The binder in this walk-through covers a patch made mostly of loops, with a few strand positions and the edge of a helix, on an Ivy family c-type lysozyme inhibitor from Methylobacterium. The binder is a helical miniprotein of 75 residues. Every structure and binding effect described here is inferred by computation, and none has been observed in an experiment.

Target sequence: MRTLLAALFLAATAGEAVAADVYLFDLLHRPDYKRAYSAMLKSNPALPKWVAAYSRTLNGPSQAAKDISADGETYLLADVCKVHDCMDHKLQVIFSPDGRQAWGRLYENGNISWIGRPSPGLRKAAEQIEF

Starting binder sequence: SKEARKKFKRVYDKLAELLKEDSELFKFFEQLLDFLSISTAKSEEFVKQVEKLKSPEEAEKLLEEVEEKYKIKAN

Structure prediction before any mutation:
């Protein structure tokens, strides 16, 4: 008789698992993601200072990271914008499935450019995502 | 920016009716509109919600709801 309530509660809790949201500033606390971001910055030395500094400052609004699919793989897209200038200064960062590579999609004053050279499939998938 | 204010004129006029223009709440709405401009869908939804506001208290509640709904955070 002592275990009947426990069985009912176990059945109720099985469907209540909740995944926590992850943000770019969370990812950059992880060594592999931080190294990937830093390597991405090195690929283009002429990046805006707010982009180059972000791995150190972690300063800027972000949306929760989301999965995107390309070429049979699942990539992670995160973003950040420039504090107080989000309308004109937006960065999407895409991480490889293992978190060891990163590419950037940068919006600066109406211009869109890529940081790094993602595959054509990944590029096409990322370009479907609004900034 | 001036372009954002032109685009959201009805929203700014509505907020000016509800709030003091120099209030911290009014300034926060300005920043939130700037932030949400990253998405046409999110900005259009936000505009519709602002147009329904009847009080400063509802405006404060809307800001909290928007941040949670769109999963926007700063460190």
């Amino acid at each position: 008789m002592r275990t009947l309530l426990a069985a009912l509660f176990l059945a109720a809790t099985a469907g209540e698992a909740v995944a926590a949201d992850v943000y770019l500033f969370d990812l950059l606390h992880r060594p592999d993601y931080k190294r990937a971001y830093s390597a991405m910055l090195k690929s283009n030395p002429a990046l805006p200072k707010w982009v180059a500094a972000y791995s150190r400052t972690l300063n800027g609004p972000s949306q929760a990271a989301k999965d995107i699919s390309a070429d049979g793989e699942t990539y992670l897209l995160a973003d950040v914008c420039k504090v107080h200038d989000c309308m004109d200064h937006k960065l999407q960062v895409i991480f490889s499935p293992d978190g060891r590579q990163a590419w950037g999609r940068l919006y600066e004053n109406g211009n869109i450019s890529w940081i790094g050279r993602p595959s054509p499939g990944l590029r096409k998938a990322a370009e479907q995502i609004e900034f | 920016s001036k372009e954002a204010r032109k685009k959201f004129k009805r929203v700014y006029d509505k907020l000016a009716e509800l709030l003091k223009e120099d209030s911290e709440l009014f300034k926060f709405f300005e920043q939130l509109l700037d932030f949400l401009s990253i998405s046409t869908a999110k900005s259009e939804e936000f505009v519709k919600q602002v147009e329904k506001l009847k009080s400063p208290e509802e405006a404060e509640k809307l800001l909290e709801e928007v941040e949670e709904k769109y999963k926007i955070k700063a460190n």

In the starting model, the binder's second helix lays D34, F35, S37 and I38 against the target around C81, C86, M87 and K90. The binder's tail, from K71 to N75, runs along target residues D21, Y23, F25, S62 and A64. Each round makes one or more swaps in the template, meaning the best design so far, and is compared with it. Swaps always refer to binder residues.

Round 1 makes Y70→H in the fourth helix, where the tyrosine only grazes the target's Q63. Predicted binding is essentially unchanged, and the template stays. Histidine grazes Q63 too, which suggests that the tyrosine ring contributes little that a smaller, more polar ring cannot.

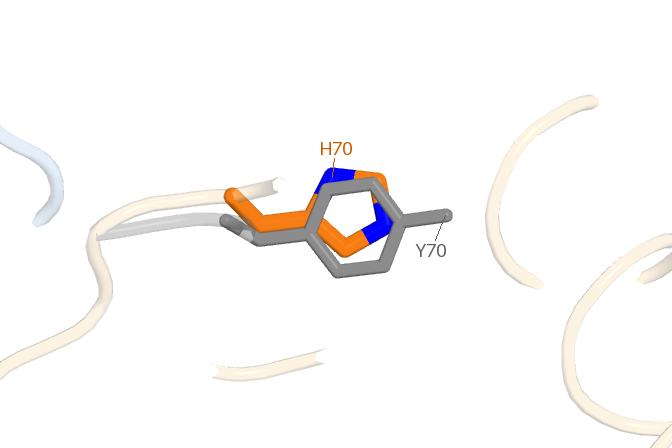
Y70→H, with no target residue near enough to draw; close-ups show the old side chain in gray, the new one in orange and target residues in blue. In every panel, a dashed line is a polar contact in that particular model; the discussion ignores those that don't recur across predictions.

Round 2 tries I72→D in the tail. The isoleucine lies lightly against the target's Y23, P61, S62 and Q63. The swap is predicted to weaken binding, and the variant cannot be placed on the target reliably. A charged group may be costly to shield from water here, or the tail may need a hydrophobic residue to keep its shape.

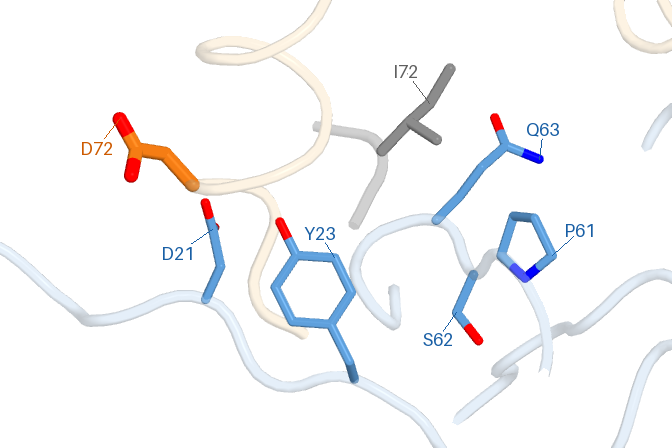
I72→D overlaid on the template's pose, with target residues D21, Y23, P61, S62 and Q63.

In round 3, N75→W replaces the terminal asparagine, which rests on the target's F25 and L58. The calculation strongly favors it, and it enters the template. The tryptophan settles on the target's P61 instead, while the binder's D34 gains a backbone-to-backbone hydrogen bond with the target's M87. Aromatic rings stack well on proline, so a broad ring covering P61 is a plausible source of the gain.

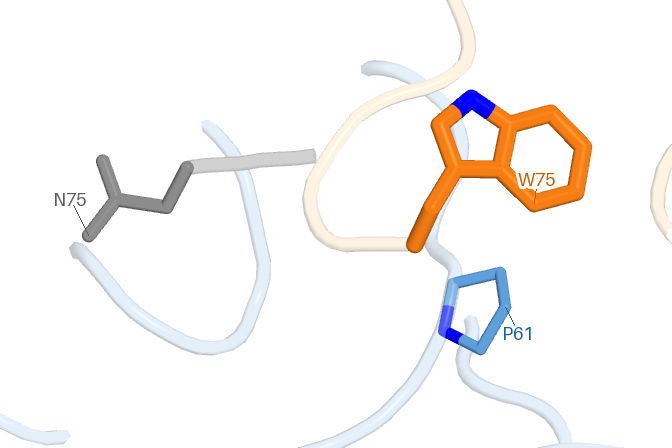
N75→W beside target P61, with the old binder overlaid on the new pose.

Round 4 makes F26→Y at a second-helix position with no lasting target contact. This is predicted to weaken binding greatly and is dropped. The tyrosine does not engage the target either, but the binder's Y70 loses a backbone hydrogen bond to the target's Q63. The added hydroxyl may disturb the binder's own packing, though the contacts do not settle the cause.

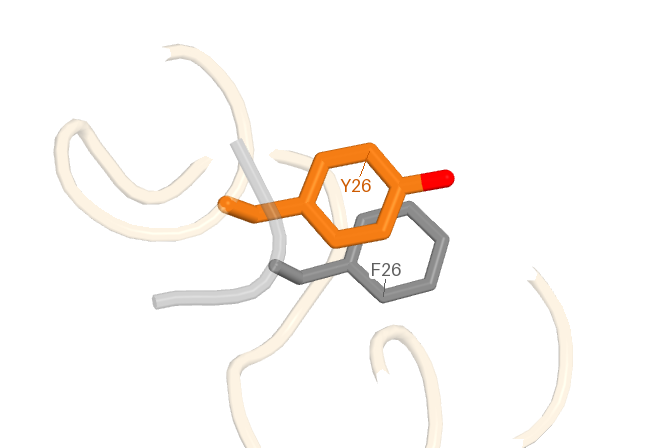
F26→Y, with no target residue near enough to draw.

Round 5 combines A4→Y/E17→K/F28→Q/Q31→R. The alanine, in the first helix, just reaches the target's M87, and the others have no steady partner on the target. The set is predicted to strengthen binding, and all four swaps are carried forward. The binder's Y4 now packs against M87, as does its I38. Methionine's flexible, sulfur-containing side chain suits an aromatic neighbor, but the other swaps also add positive charge and remove a hydrophobic ring, so no single one can take the credit.

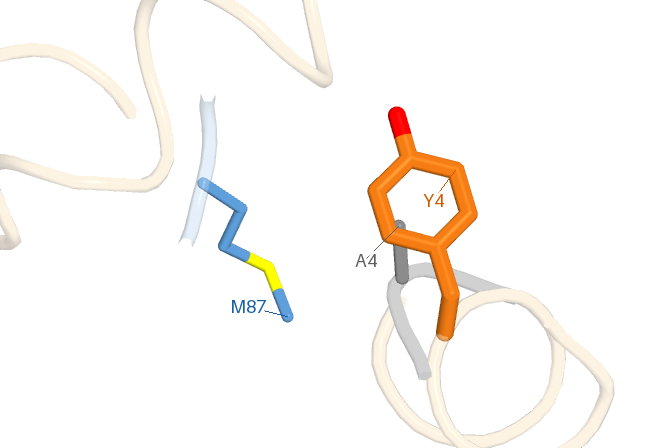
A4→Y beside target M87.

Round 6 tests W75→N, exchanging the ring on the target's P61 for the original residue. The calculation heavily disfavors it, so tryptophan stays. Asparagine returns to the target's F25 and L58, and the binder's D34 shifts toward the target's H84. The reversal supports the idea that the tryptophan itself matters, even after the changes of round 5.

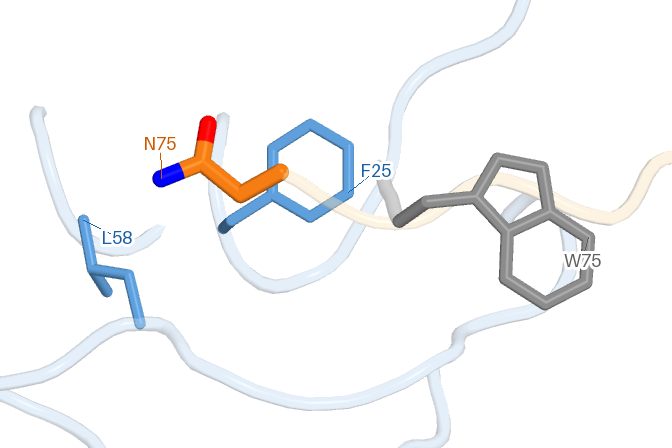
W75→N with target F25 and L58, the old binder overlaid on the new pose.

Round 7 brings D34→E/I38→V/Y70→R/A74→E. The aspartate hydrogen-bonds to the backbone of the target's D85, C86 and M87, and the isoleucine nestles among the target's M87, K90, Y107 and F131. The tyrosine makes its backbone hydrogen bond to target Q63, and the alanine touches target F25. Predicted binding is much weaker, with no dependable pose, and the set is discarded. Even conservative swaps change geometry: glutamate may overshoot the backbone and valine may underfill its niche, although neither is tested alone.

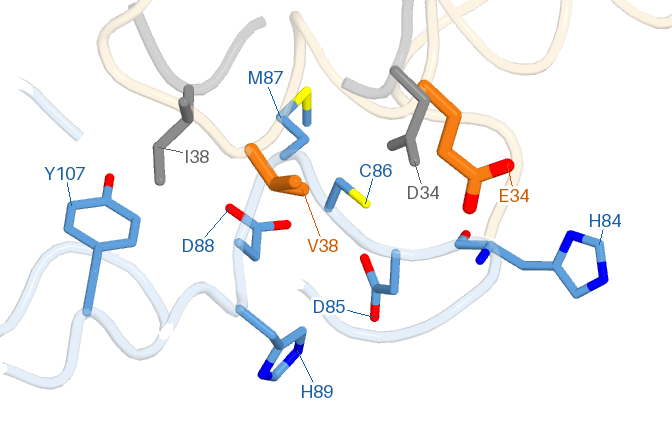
D34→E/I38→V overlaid on the template's pose, with the target's H84 to H89 and Y107.

Round 8 makes Y4→Q/D34→I/Y70→L/I72→A. The old residues touch, in turn, the target's M87, its D85 to M87 loop, its Q63, and (lightly) its P61 to Q63 stretch. The combination is strongly disfavored by the calculation and yields no trustworthy complex. Isoleucine's side chain cannot accept hydrogen bonds, and the other swaps remove nonpolar surface, so several losses may add up.

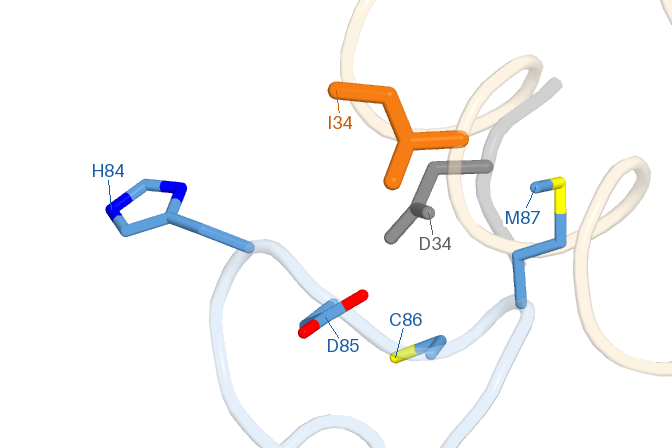
D34→I overlaid on the template's pose, with target H84, D85, C86 and M87.

Round 9 applies D34→S/I38→L/Y70→F/A74→E to the same positions as round 7, which meet the target's D85 to M87 loop, the niche by Y107, Q63 and F25. It is predicted to weaken binding sharply, and the pose is uncertain. Serine is shorter than aspartate and uncharged, and leucine branches differently from isoleucine. However, both rounds share A74→E, which puts a charge beside the target's F25 and could contribute to both results.

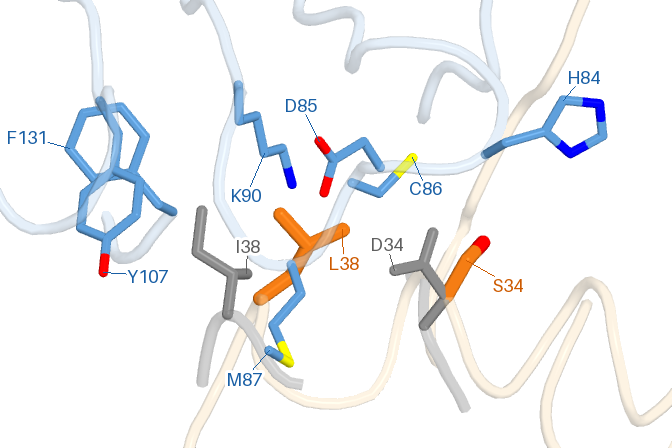
D34→S/I38→L overlaid on the template's pose, with the target's H84 to M87, K90, Y107 and F131.

Round 10 makes I38→Q alone, at the residue surrounded by the target's M87, K90, Y107 and F131. The calculation disfavors it by a wide margin and finds no reliable placement. Those aromatic rings, the methionine and the lysine's carbon chain form a largely nonpolar niche, where a polar amide would probably give up water without finding good partners.

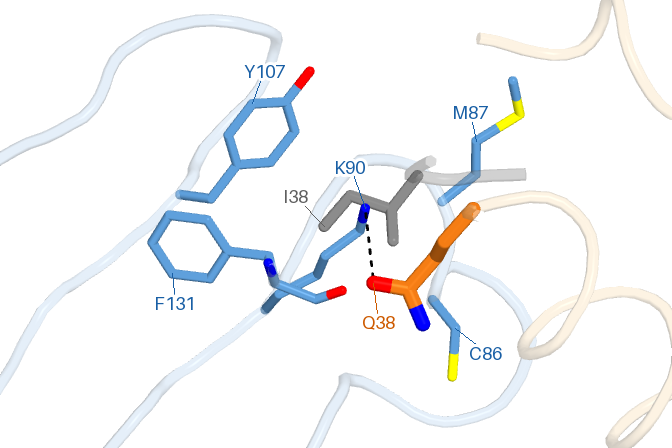
I38→Q with target C86, M87, K90, Y107 and F131.

Round 11 tries F35→Y/S39→E/K71→I/I72→V. The phenylalanine sits against the target's P61, Q63, C81 and C86, the serine brushes target E130, and the isoleucine skims target P61 to Q63. The lysine forms a salt bridge with target D21 and backbone hydrogen bonds with target Y23 and A64. A large weakening of binding is predicted, without a credible pose, and the template stands. The lost salt bridge, a new acid near E130 and a hydroxyl in a snug site are all possible causes.

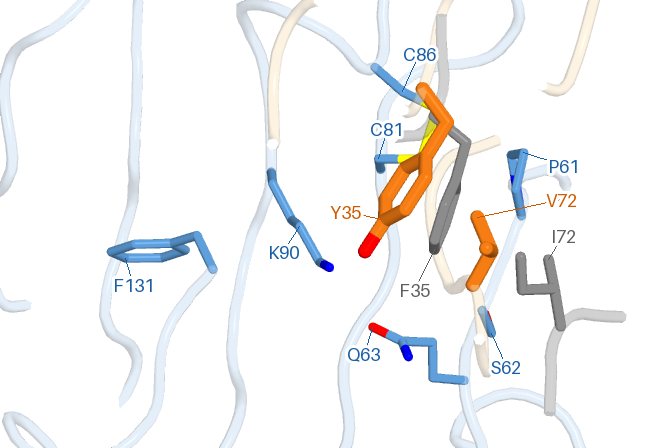
F35→Y/I72→V overlaid on the template's pose, with target P61, S62, Q63, C81, C86, K90 and F131.

In round 12, W75→L changes the residue lying on the target's P61. The swap is strongly disfavored by the calculation. Leucine goes to the target's F25 instead, and the binder's A74 loses its contact there. Taken with the asparagine result, this suggests that hydrophobicity is not enough and that the position benefits from tryptophan's large, flat ring.

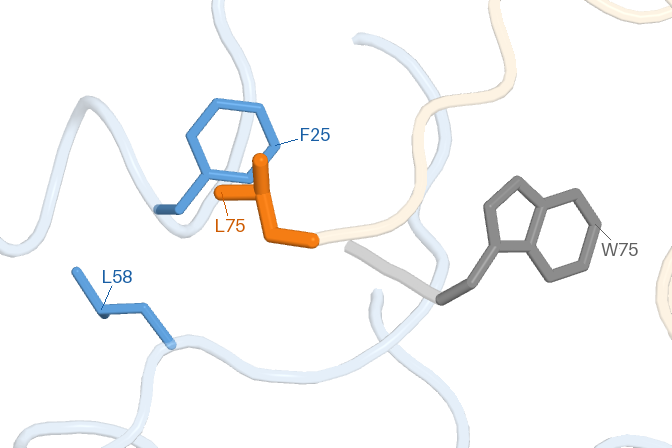
W75→L with target F25 and L58, the old binder overlaid on the new pose.

Round 13 isolates I72→V, where the isoleucine has only glancing contact with the target's P61, S62 and Q63. It is predicted to weaken binding and is not kept. Valine makes the same light contacts, so these do not explain the loss. Since aspartate also fared worse, isoleucine's full nonpolar bulk may help support the tail.

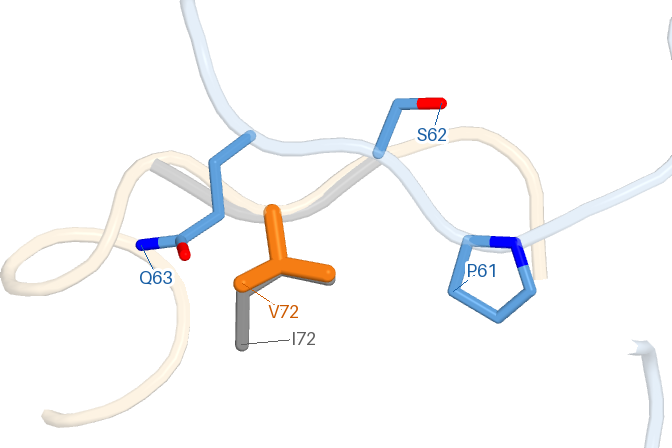
I72→V with target P61, S62 and Q63.

Round 14 makes D34→L. The aspartate hydrogen-bonds to the backbone of the target's D85 to M87, despite lying close to the like charge of D85. The swap is predicted to weaken binding severely. Leucine is left just touching the target's C86, and the binder's I38, Y70 and A74 each lose a contact. The two side chains are similar in shape, so the hydrogen bonds appear to be worth more than relief from the repulsion.

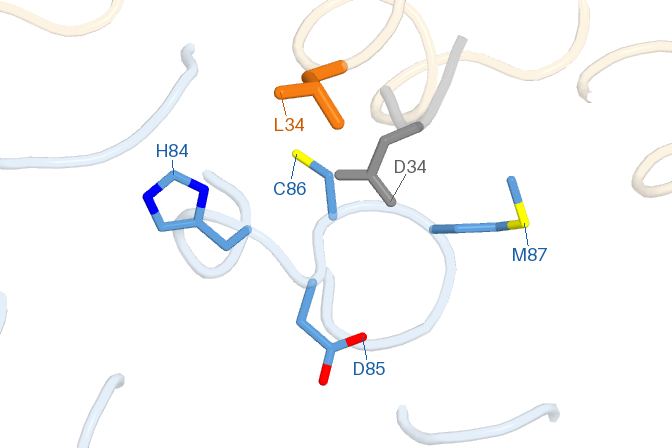
D34→L with target H84, D85, C86 and M87.

Round 15 introduces K73→Y. The lysine lies across the target's Y23 and F25, while its backbone pairs with that of target S62. The calculation disfavors the change, and lysine stays. Tyrosine keeps all these contacts, but the binder's A74 comes away from F25. Lysine's flexible chain may fit along the two rings better than a rigid ring does, and its charge may also help.

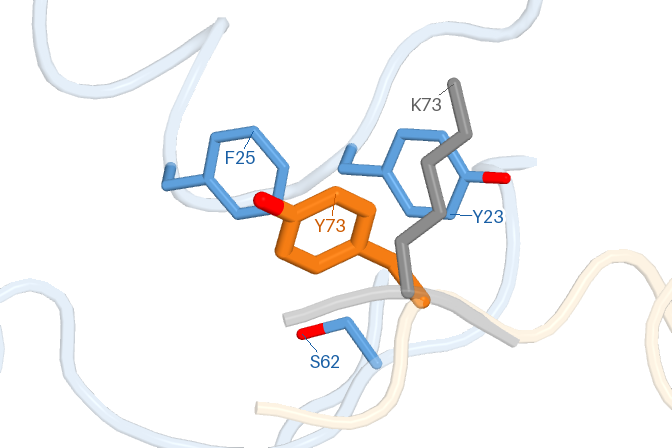
K73→Y with target Y23, F25 and S62.

Round 16 makes S39→P just after the second helix, where serine brushes the target's E130. Binding is predicted to weaken, so the swap is set aside. Proline has no steady target contact. The binder's T40 and A41 now reach E130, but its F35 loses target C86 and its I38 loses target M87. Proline's restricted backbone probably reshapes the loop at the expense of more useful packing.

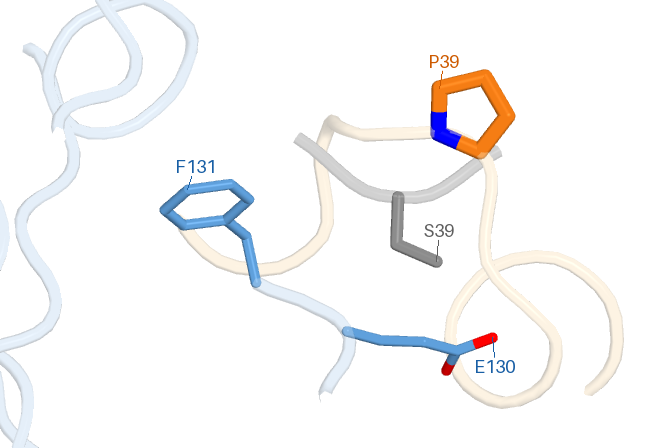
S39→P with target E130 and F131.

Round 17 tries E67→A at a fourth-helix position with no regular target contact. It is favored by the calculation and joins the template. Alanine does not engage the target either, but the binder's D34 shifts from target D85 toward H84, and its F35 gains target S62. A similar D34 shift accompanied the loss in round 6, so it is not a sufficient explanation. Alanine may stabilize the helix, or removing a negative charge may suit the acidic residues on this face of the target.

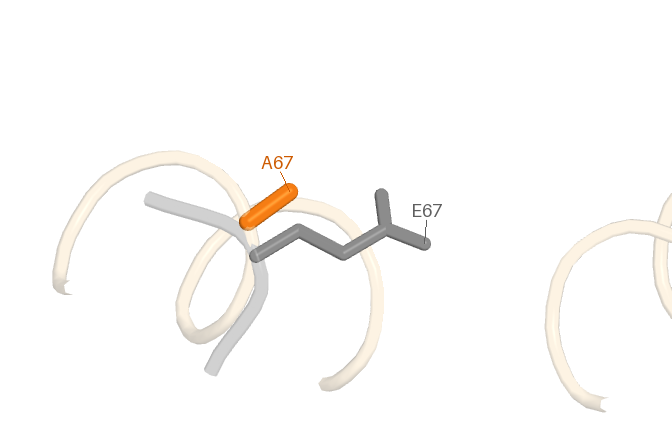
E67→A, with no target residue near enough to draw.

Round 18 combines Y4→G/D34→F/K71→R/I72→F. The tyrosine rests on the target's M87, and the aspartate bonds to the backbone of target H84 and C86. The lysine pairs with target D21, and the isoleucine skims target Y23, S62 and Q63. The set is predicted to weaken binding greatly, gives no convincing pose and is dropped. Losing the aspartate's hydrogen bonds fits round 14, but glycine in a helix and bulkier tail residues could also hurt.

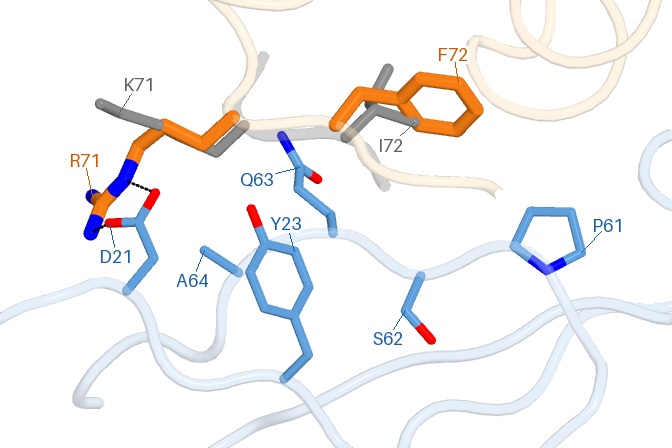
K71→R/I72→F overlaid on the template's pose, with target D21, Y23 and P61 to A64.

The best design is the template from round 17, carrying A4→Y/E17→K/F28→Q/Q31→R/E67→A/N75→W. It is predicted to bind far more strongly than the starting design, and its interface is modelled with confidence.

Final binder sequence: SKEYRKKFKRVYDKLAKLLKEDSELFKQFERLLDFLSISTAKSEEFVKQVEKLKSPEEAEKLLEEVAEKYKIKAW

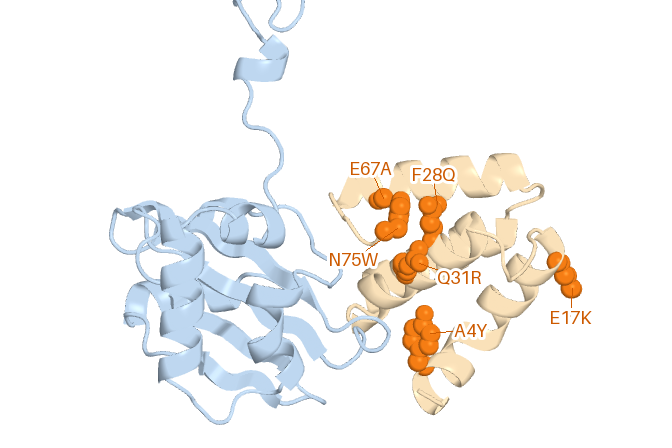
The final complex, with the target in pale blue, the binder in pale orange and side chains that differ from the start as orange spheres.

The predictions favor a binder that grips this target with both its second helix and its tail. On the helix, they favor aspartate at 34 to hydrogen-bond with the target's backbone around H84 and C86, and isoleucine at 38 to fill the niche of target M87, K90, Y107 and F131. Nearby, the binder's F35 covers target P61 and C81, and its Y4 and S37 flank target M87, though none of these three is tested alone.

In the tail, the favored design has lysine at 71 paired with target D21, isoleucine at 72, and lysine at 73 across target Y23 and F25, with backbone hydrogen bonds to target S62 and A64. Tryptophan is clearly preferred at 75, although in the final model it is the binder's A74 that rests on target P61, leaving the ring's exact role uncertain.

The calculations argue against a nonpolar side chain at binder position 34, a polar one at 38, proline at 39, tyrosine at 73, and smaller residues at 72 or 75. Positions off the interface count too: the predictions prefer phenylalanine to tyrosine at 26, and alanine to glutamate at 67.